# Designing a minibinder against dCMP deaminase

The target is dCMP deaminase, the enzyme that converts dCMP to dUMP. The site is a largely hydrophobic surface formed by a helix near the N-terminus, a short strand with its adjoining loop, and a helical segment near the C-terminus.

Target sequence: MKWDLFWLGLARYTSAASKDPSTKVGAVVVNDKRQVISLGYNGFPRKVADTPERLNNRDEKYKLVVHAEANAIVNATGPLDGCTLYVWPFMPCSGCAGLIAQAGIKRVVSLPDDNPRWAASFEVTRSLFAEVGIELVLLPHPIGAAGLVLSSFMDDLRPDS

Starting binder, 76 residues: DEDIVIEVDAEDVELDDDLDLDELLKKLKKKARAALKKSGKKVAAWEKIRIKIKMPGFVILIAPDGEYFVETVPLN

The binder meets this surface with a helix, several strands and their loops. All the structures here, and every gain, loss or tie, are computational estimates rather than measurements.

## Candidate 1: D17E and L24A

The binder's loop residue Asp17 forms a salt bridge with target Arg34, and Leu24, in the binder's helix, rests against target Trp3. With D17E and L24A, the interface is predicted to bind about as well as at the start, so the starting design stays.

Glu17 only grazes Arg34, while Ala24 still reaches Trp3. Neither the salt bridge nor the leucine's bulk appears essential.

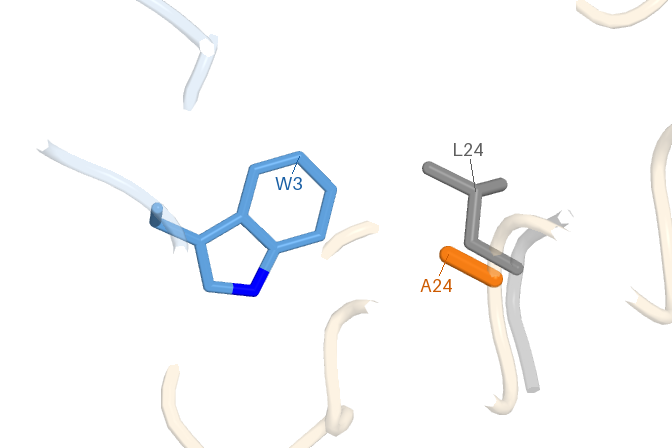
Close-up of L24A beside target Trp3, with the old side chain gray, the new one orange and target residues blue. Throughout, dashed lines are the polar contacts of just the one model drawn; the text counts only contacts that most of the models share.

## Candidate 2: T72Q

Thr72, on the binder's last strand, lies against target Ser38 and Leu39. Consider T72Q, which is expected to improve binding. It becomes the best design so far.

Gln72 keeps those contacts and adds hydrogen bonds to the target backbone at Ile37, Leu39 and Asn75. Glutamine is longer than threonine, and its amide both donates and accepts hydrogen bonds, which probably lets it satisfy backbone groups beyond the threonine's reach.

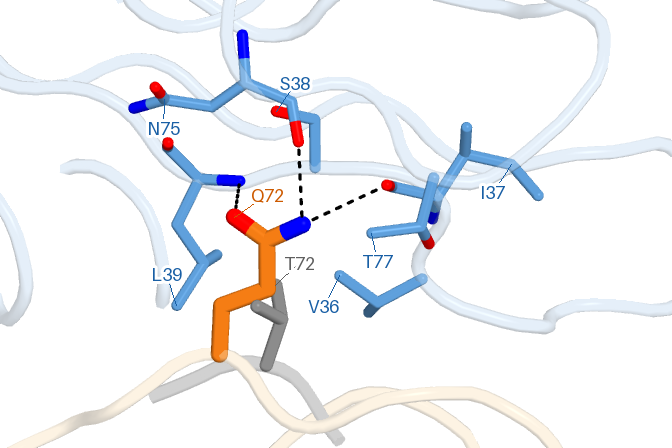
Close-up of T72Q with target Ile37, Ser38, Leu39 and Asn75.

## Candidate 3: A32V

Ala32, in the binder's helix, sits against target Phe153 and Leu157. Computed against the best design so far, A32V is strongly negative for binding and is dropped.

Val32 touches the same residues, so the contacts alone don't explain the loss. A branched side chain may be too bulky where the helices meet, and valine is also a poorer helix former than alanine.

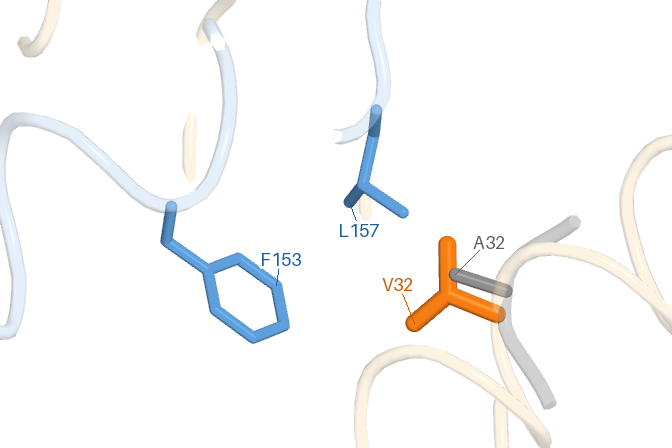
Close-up of A32V with target Phe153 and Leu157.

## Candidate 4: L21P

Leu21 begins the binder's helix and contacts target Lys2, Trp3 and Phe6. The L21P variant is predicted to bind more tightly than the best design so far, and replaces it.

Pro21 keeps the same partners, and the neighboring binder Asp20 gains a salt bridge with target Lys2. Proline suits the first turn of a helix, where no backbone NH is needed. It may steady the helix start while presenting a compact ring to the target's aromatics.

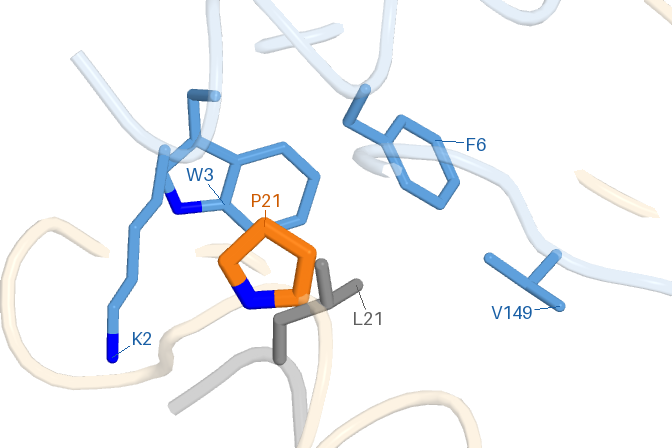
Close-up of L21P with target Lys2, Trp3, Phe6 and Val149.

## Candidate 5: L19I and P21Y

The binder's loop residue Leu19 makes backbone hydrogen bonds to target Trp3 and Arg34, while Pro21 nestles against target Lys2, Trp3 and Phe6. With L19I and P21Y, the modelled complex seems more loosely bound, and neither is kept.

Ile19 touches Trp3 but loses the hydrogen bonds. Tyr21 keeps Phe6 but leaves Lys2 and Trp3 for target Gly147 and Leu148, hydrogen bonding to the backbone of Gly147 and Val149. These new contacts apparently don't repay the old ones, though either substitution could be responsible.

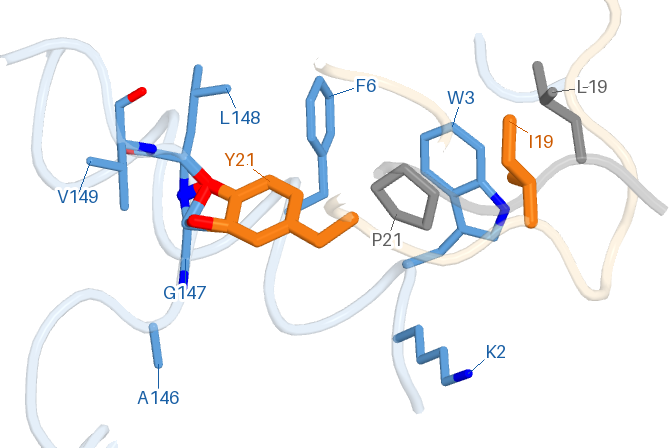
Close-up of P21Y and L19I with target residues including Lys2, Trp3, Phe6, Gly147 and Val149.

## Candidate 6: P21F

Here only binder Pro21 changes, the residue lying against target Lys2, Trp3 and Phe6. The prediction for P21F is that binding is sharply down, so proline stays.

Like tyrosine, Phe21 contacts target Phe6, Gly147 and Leu148 and gives up Lys2 and Trp3. A large aromatic ring seems unable to sit where proline does, so more hydrophobic surface is no help here.

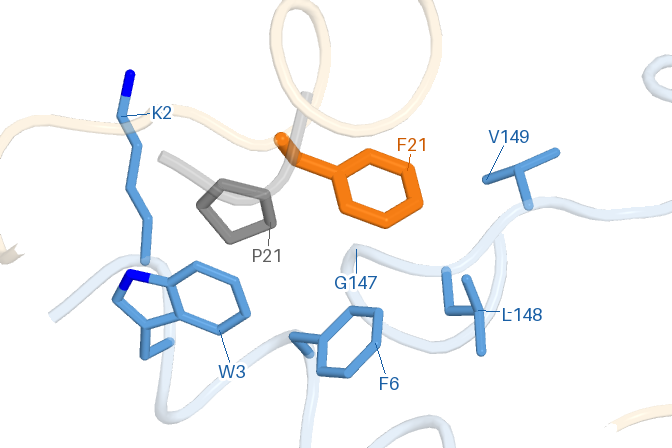
Close-up of P21F with target Lys2, Trp3, Phe6, Gly147 and Leu148.

## Candidate 7: F58Y and L75E

Phe58, on a binder strand, fits against target Trp7, Leu10 and Val36, and Leu75, near the binder's C-terminus, leans on target Gln35. With F58Y and L75E, the interface is predicted to bind far worse, and the pair is discarded.

Tyr58 loses Trp7, and Glu75 trades Gln35 for target Thr77. Binder Pro56 also loses its contact with Gln35 and its backbone hydrogen bond to target Val36. That edge of the interface seems to loosen, but this candidate cannot say which substitution does it.

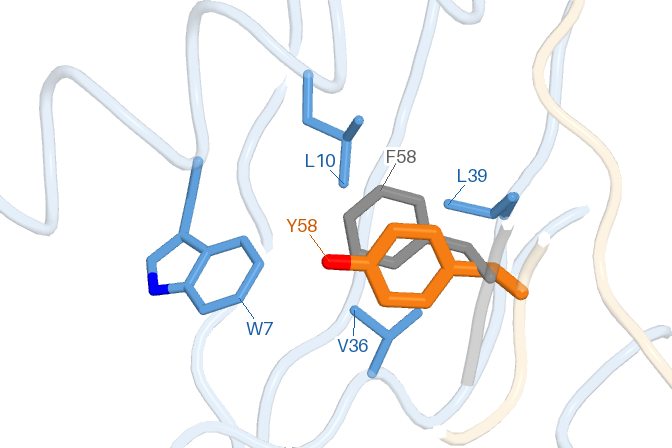
Close-up of F58Y with target Trp7, Leu10, Val36 and Leu39.

## Candidate 8: D20F and L36M

Binder Asp20 forms a salt bridge with target Lys2, and Leu36, late in the binder's helix, contacts target Leu157. Consider D20F with L36M, which the modelling expects to leave binding much as it is. Neither is carried forward.

Phe20 only brushes Lys2 and Trp3, and Met36 hardly reaches Leu157. The salt bridge seems dispensable, which suggests it is not the main reason for the predicted gain from L21P.

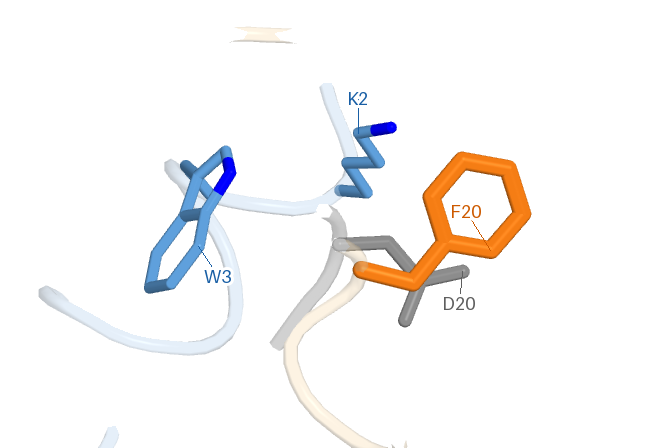
Close-up of D20F with target Lys2 and Trp3.

## Candidate 9: F58Y

Binder Phe58, bordered by target Trp7, Leu10 and Val36, now changes alone. Computed against the best design so far, F58Y is flat for binding, and phenylalanine stays.

Tyr58 keeps all these partners, so the site appears to tolerate a hydroxyl. The large loss in candidate 7 therefore points to L75E, alone or in combination with the tyrosine. A charge may be a poor replacement for the leucine beside target Gln35.

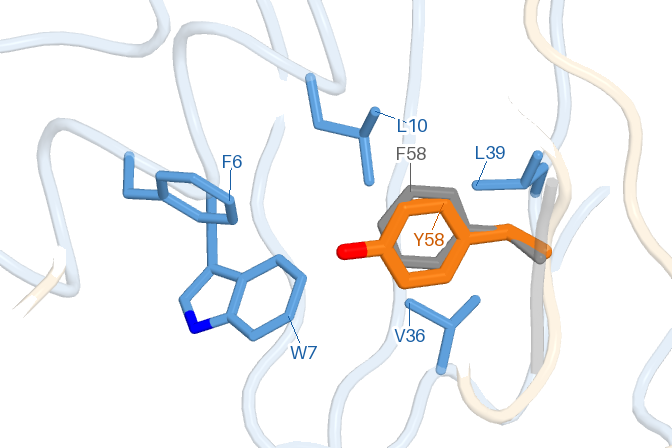
Close-up of F58Y with target Phe6, Trp7, Leu10, Val36 and Leu39.

## Candidate 10: P21N and E71Q

Binder Pro21 contacts target Lys2, Trp3 and Phe6, whereas Glu71, on the binder's last strand, just skims target Leu39. The variant with P21N and E71Q is predicted to bind much less tightly than the best design so far and is set aside.

Asn21 makes only glancing contact with target Phe6 and Ala146 to Leu148, and the preceding binder loop changes its hydrogen bonding. Gln71 remains peripheral. Losing proline's rigid, nonpolar ring is the likelier cause, though the pairing leaves that unproven.

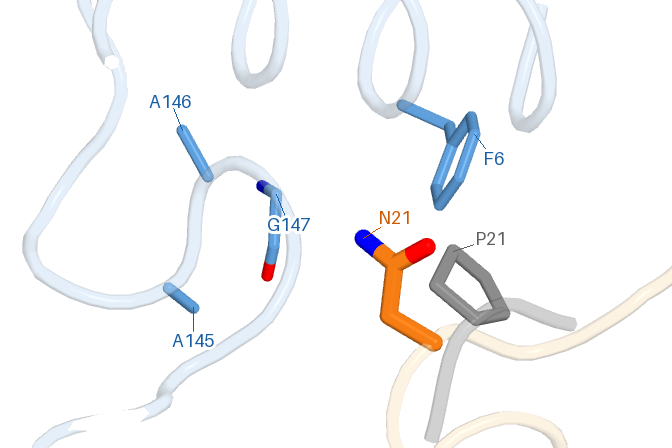
Close-up of P21N, with the old binder laid onto the new pose, showing target Phe6, Ala145, Ala146 and Gly147.

## Candidate 11: L25M and Y68I

Leu25, in the binder's helix, falls just short of firm contact with target Leu148, Val149 and Phe153. Tyr68, on the binder's last strand, lies against target Tyr13 and Leu150. With L25M and Y68I, the modelled complex seems more tightly bound, and this becomes the best design so far.

Met25 settles against target Phe6, Leu148 and Phe153, while Ile68 keeps the tyrosine's partners. Methionine's flexible chain may fill a hollow that leucine cannot, and isoleucine favors strands. Either or both could supply the gain.

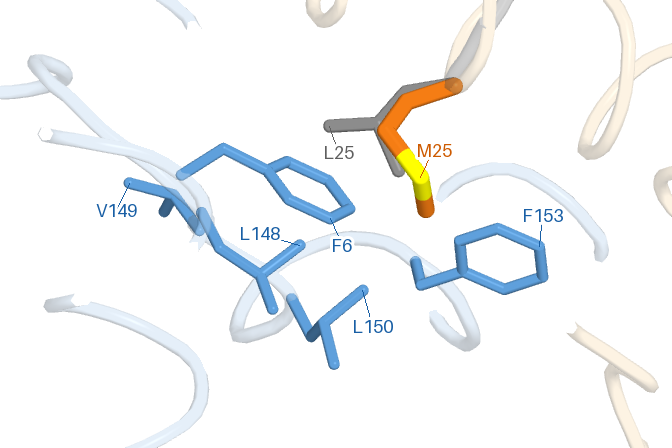
Close-up of L25M with target Phe6, Leu148, Val149, Leu150 and Phe153.

## Candidate 12: Q72P

Binder Gln72 hydrogen bonds to the target backbone at Ile37, Leu39 and Asn75, and touches Ser38 and Leu39. The prediction for Q72P is that binding is down, so glutamine stays.

Pro72 retains only the Leu39 contact. It has no amide side chain to make those hydrogen bonds and fits poorly in a strand, and both shortcomings probably contribute.

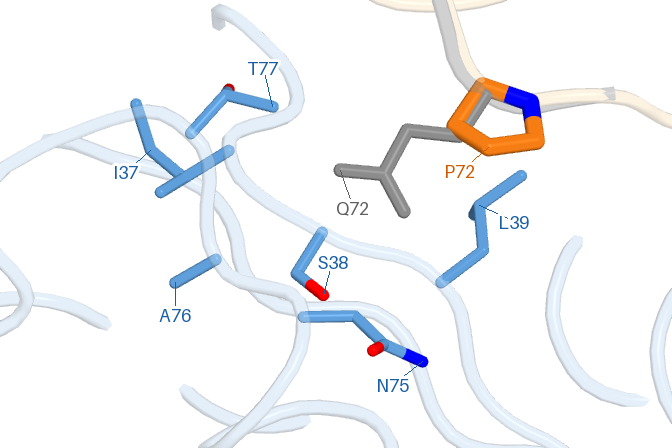
Close-up of Q72P with target Ile37, Ser38, Leu39 and Asn75.

## Candidate 13: M25E and Q72T

Binder Met25 sits among target Phe6, Leu148 and Phe153, and binder Gln72 bonds to the target backbone at Ile37, Leu39 and Asn75. With M25E and Q72T, the interface is predicted to bind far worse, and neither is kept.

Glu25 only grazes target Val149, Ser152 and Phe153. Thr72 touches Ser38 and Leu39 without the hydrogen bonds, and binder Pro56 loses its backbone bond to target Val36. Undoing T72Q likely costs something, and a carboxylate in a hydrophobic hollow probably adds to it.

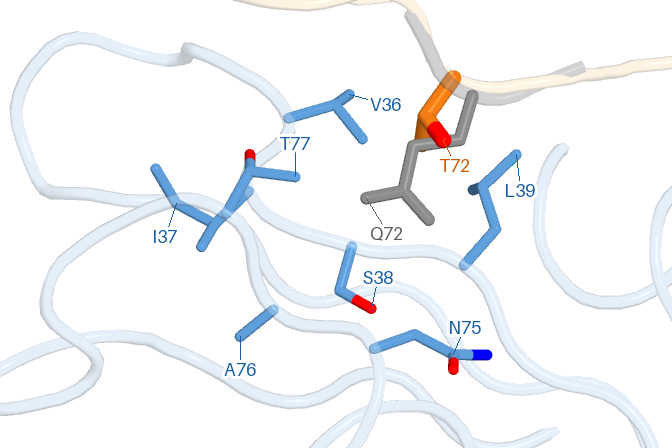
Close-up of Q72T with target Val36, Ile37, Ser38, Leu39 and Asn75.

## Candidate 14: L19E

Binder Leu19 now contributes a backbone hydrogen bond to target Trp3. Consider L19E, which is expected to leave binding about the same. It is not adopted.

Glu19 scarcely contacts Trp3 or Arg34, and binder Asp16 and Asp17 lose their backbone hydrogen bonds to target Arg34. This loop's polar contacts appear to count for little.

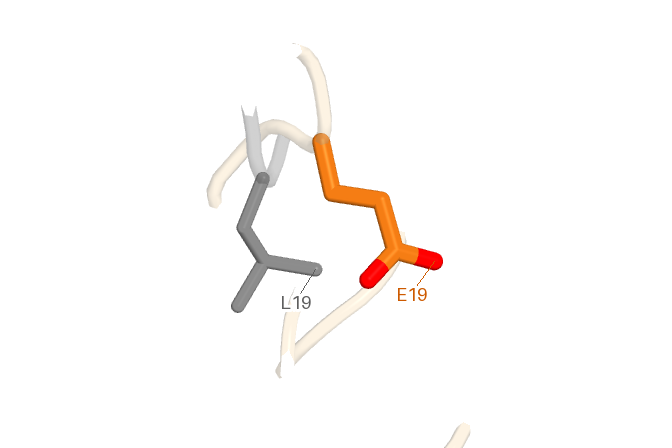
Close-up of L19E, with no target residue near enough to be drawn.

## Candidate 15: L15M

Leu15, in the same binder loop, has no lasting contact with the target in the best design so far. Computed against that design, L15M is flat for binding, and leucine stays.

Met15 finds no steady partner either, so the swap presumably has little to act on.

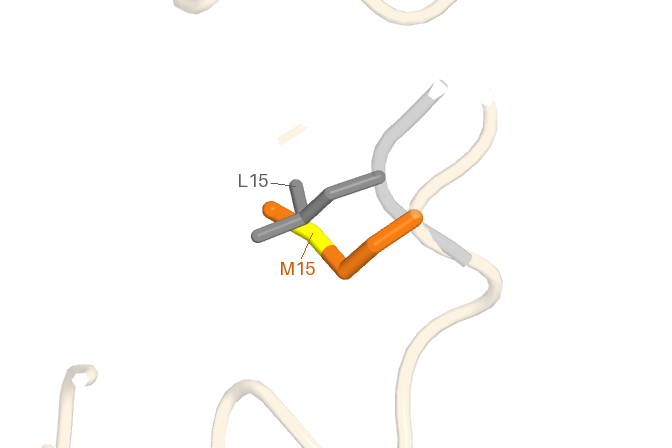
Close-up of L15M, with no target residue near enough to be drawn.

## Candidate 16: D16Y and G57Y

Binder Asp16 makes a backbone hydrogen bond to target Arg34, and Gly57, in a loop between binder strands, lightly touches target Val36. The variant with D16Y and G57Y is predicted to bind much less tightly than the best design so far and is dropped.

Tyr16 keeps the hydrogen bond, and Tyr57 presses against target Gln35 and Val36. However, binder Pro56 loses Gln35, and binder Met25 and Ile51 lose target Phe6 and Phe153, respectively. The turn may need glycine's backbone freedom, although D16Y could share the blame.

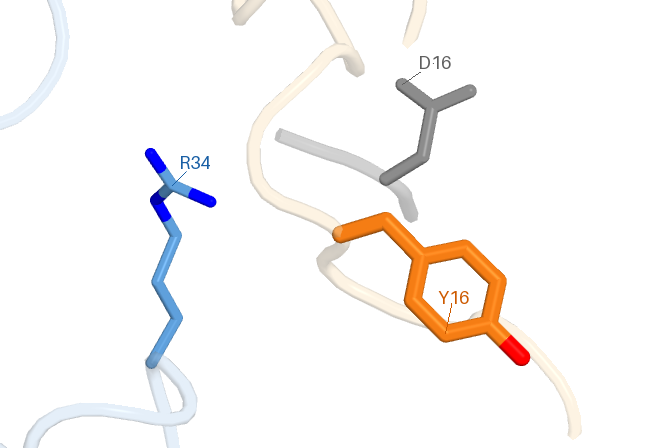
Close-up of D16Y with target Arg34.

## Candidate 17: L15M and E71Q

Binder Leu15 has no steady target partner, and binder Glu71 only skims target Leu39. With L15M and E71Q, the modelled complex seems just as tightly bound, so the best design so far stands.

Met15 and Gln71 are as peripheral as the residues they replace. The apparent tolerance of E71Q strengthens the case that P21N drives the loss in candidate 10.

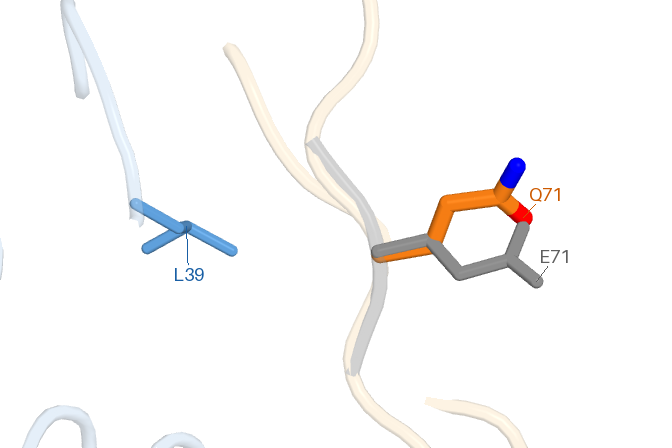
Close-up of E71Q with target Leu39.

## What this target wants from a binder

The overall best is candidate 11, carrying L21P, L25M, Y68I and T72Q. It is predicted to bind far better than the starting design, and its interface is modelled with confidence.

Final sequence: DEDIVIEVDAEDVELDDDLDPDELMKKLKKKARAALKKSGKKVAAWEKIRIKIKMPGFVILIAPDGEIFVEQVPLN

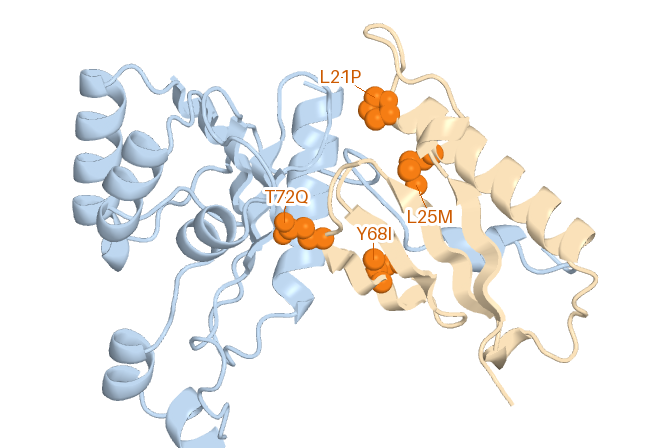
The whole final complex, with the target pale blue, the binder pale orange and the side chains that differ from the start as orange spheres.

The predictions favor nonpolar side chains of well-matched size along the binder's helix: proline at 21 against target Lys2, Trp3 and Phe6, methionine at 25 among target Phe6, Leu148 and Phe153, and a small alanine at 32 against target Phe153 and Leu157. On the strands, they favor an aromatic at 58 facing target Trp7, Leu10 and Val36, and glutamine at 72 to engage the target backbone. Isoleucine at 68 suits target Tyr13 and Leu150, though its contribution is not separated from that of Met25. Binder Trp46, Ile51, Ile53, Ile60 and Ile62, all untested, extend the hydrophobic cover over the target's C-terminal segment.

The predictions disfavor phenylalanine at binder position 21, valine at 32 and proline at 72. Less certainly, because these come paired with other substitutions, they argue against tyrosine or asparagine at 21, glutamate at 25 or 75, and bulk at 57. The salt bridges to target Lys2 and Arg34 seem to matter much less than a close nonpolar fit and hydrogen bonds to the backbone along the target's strand.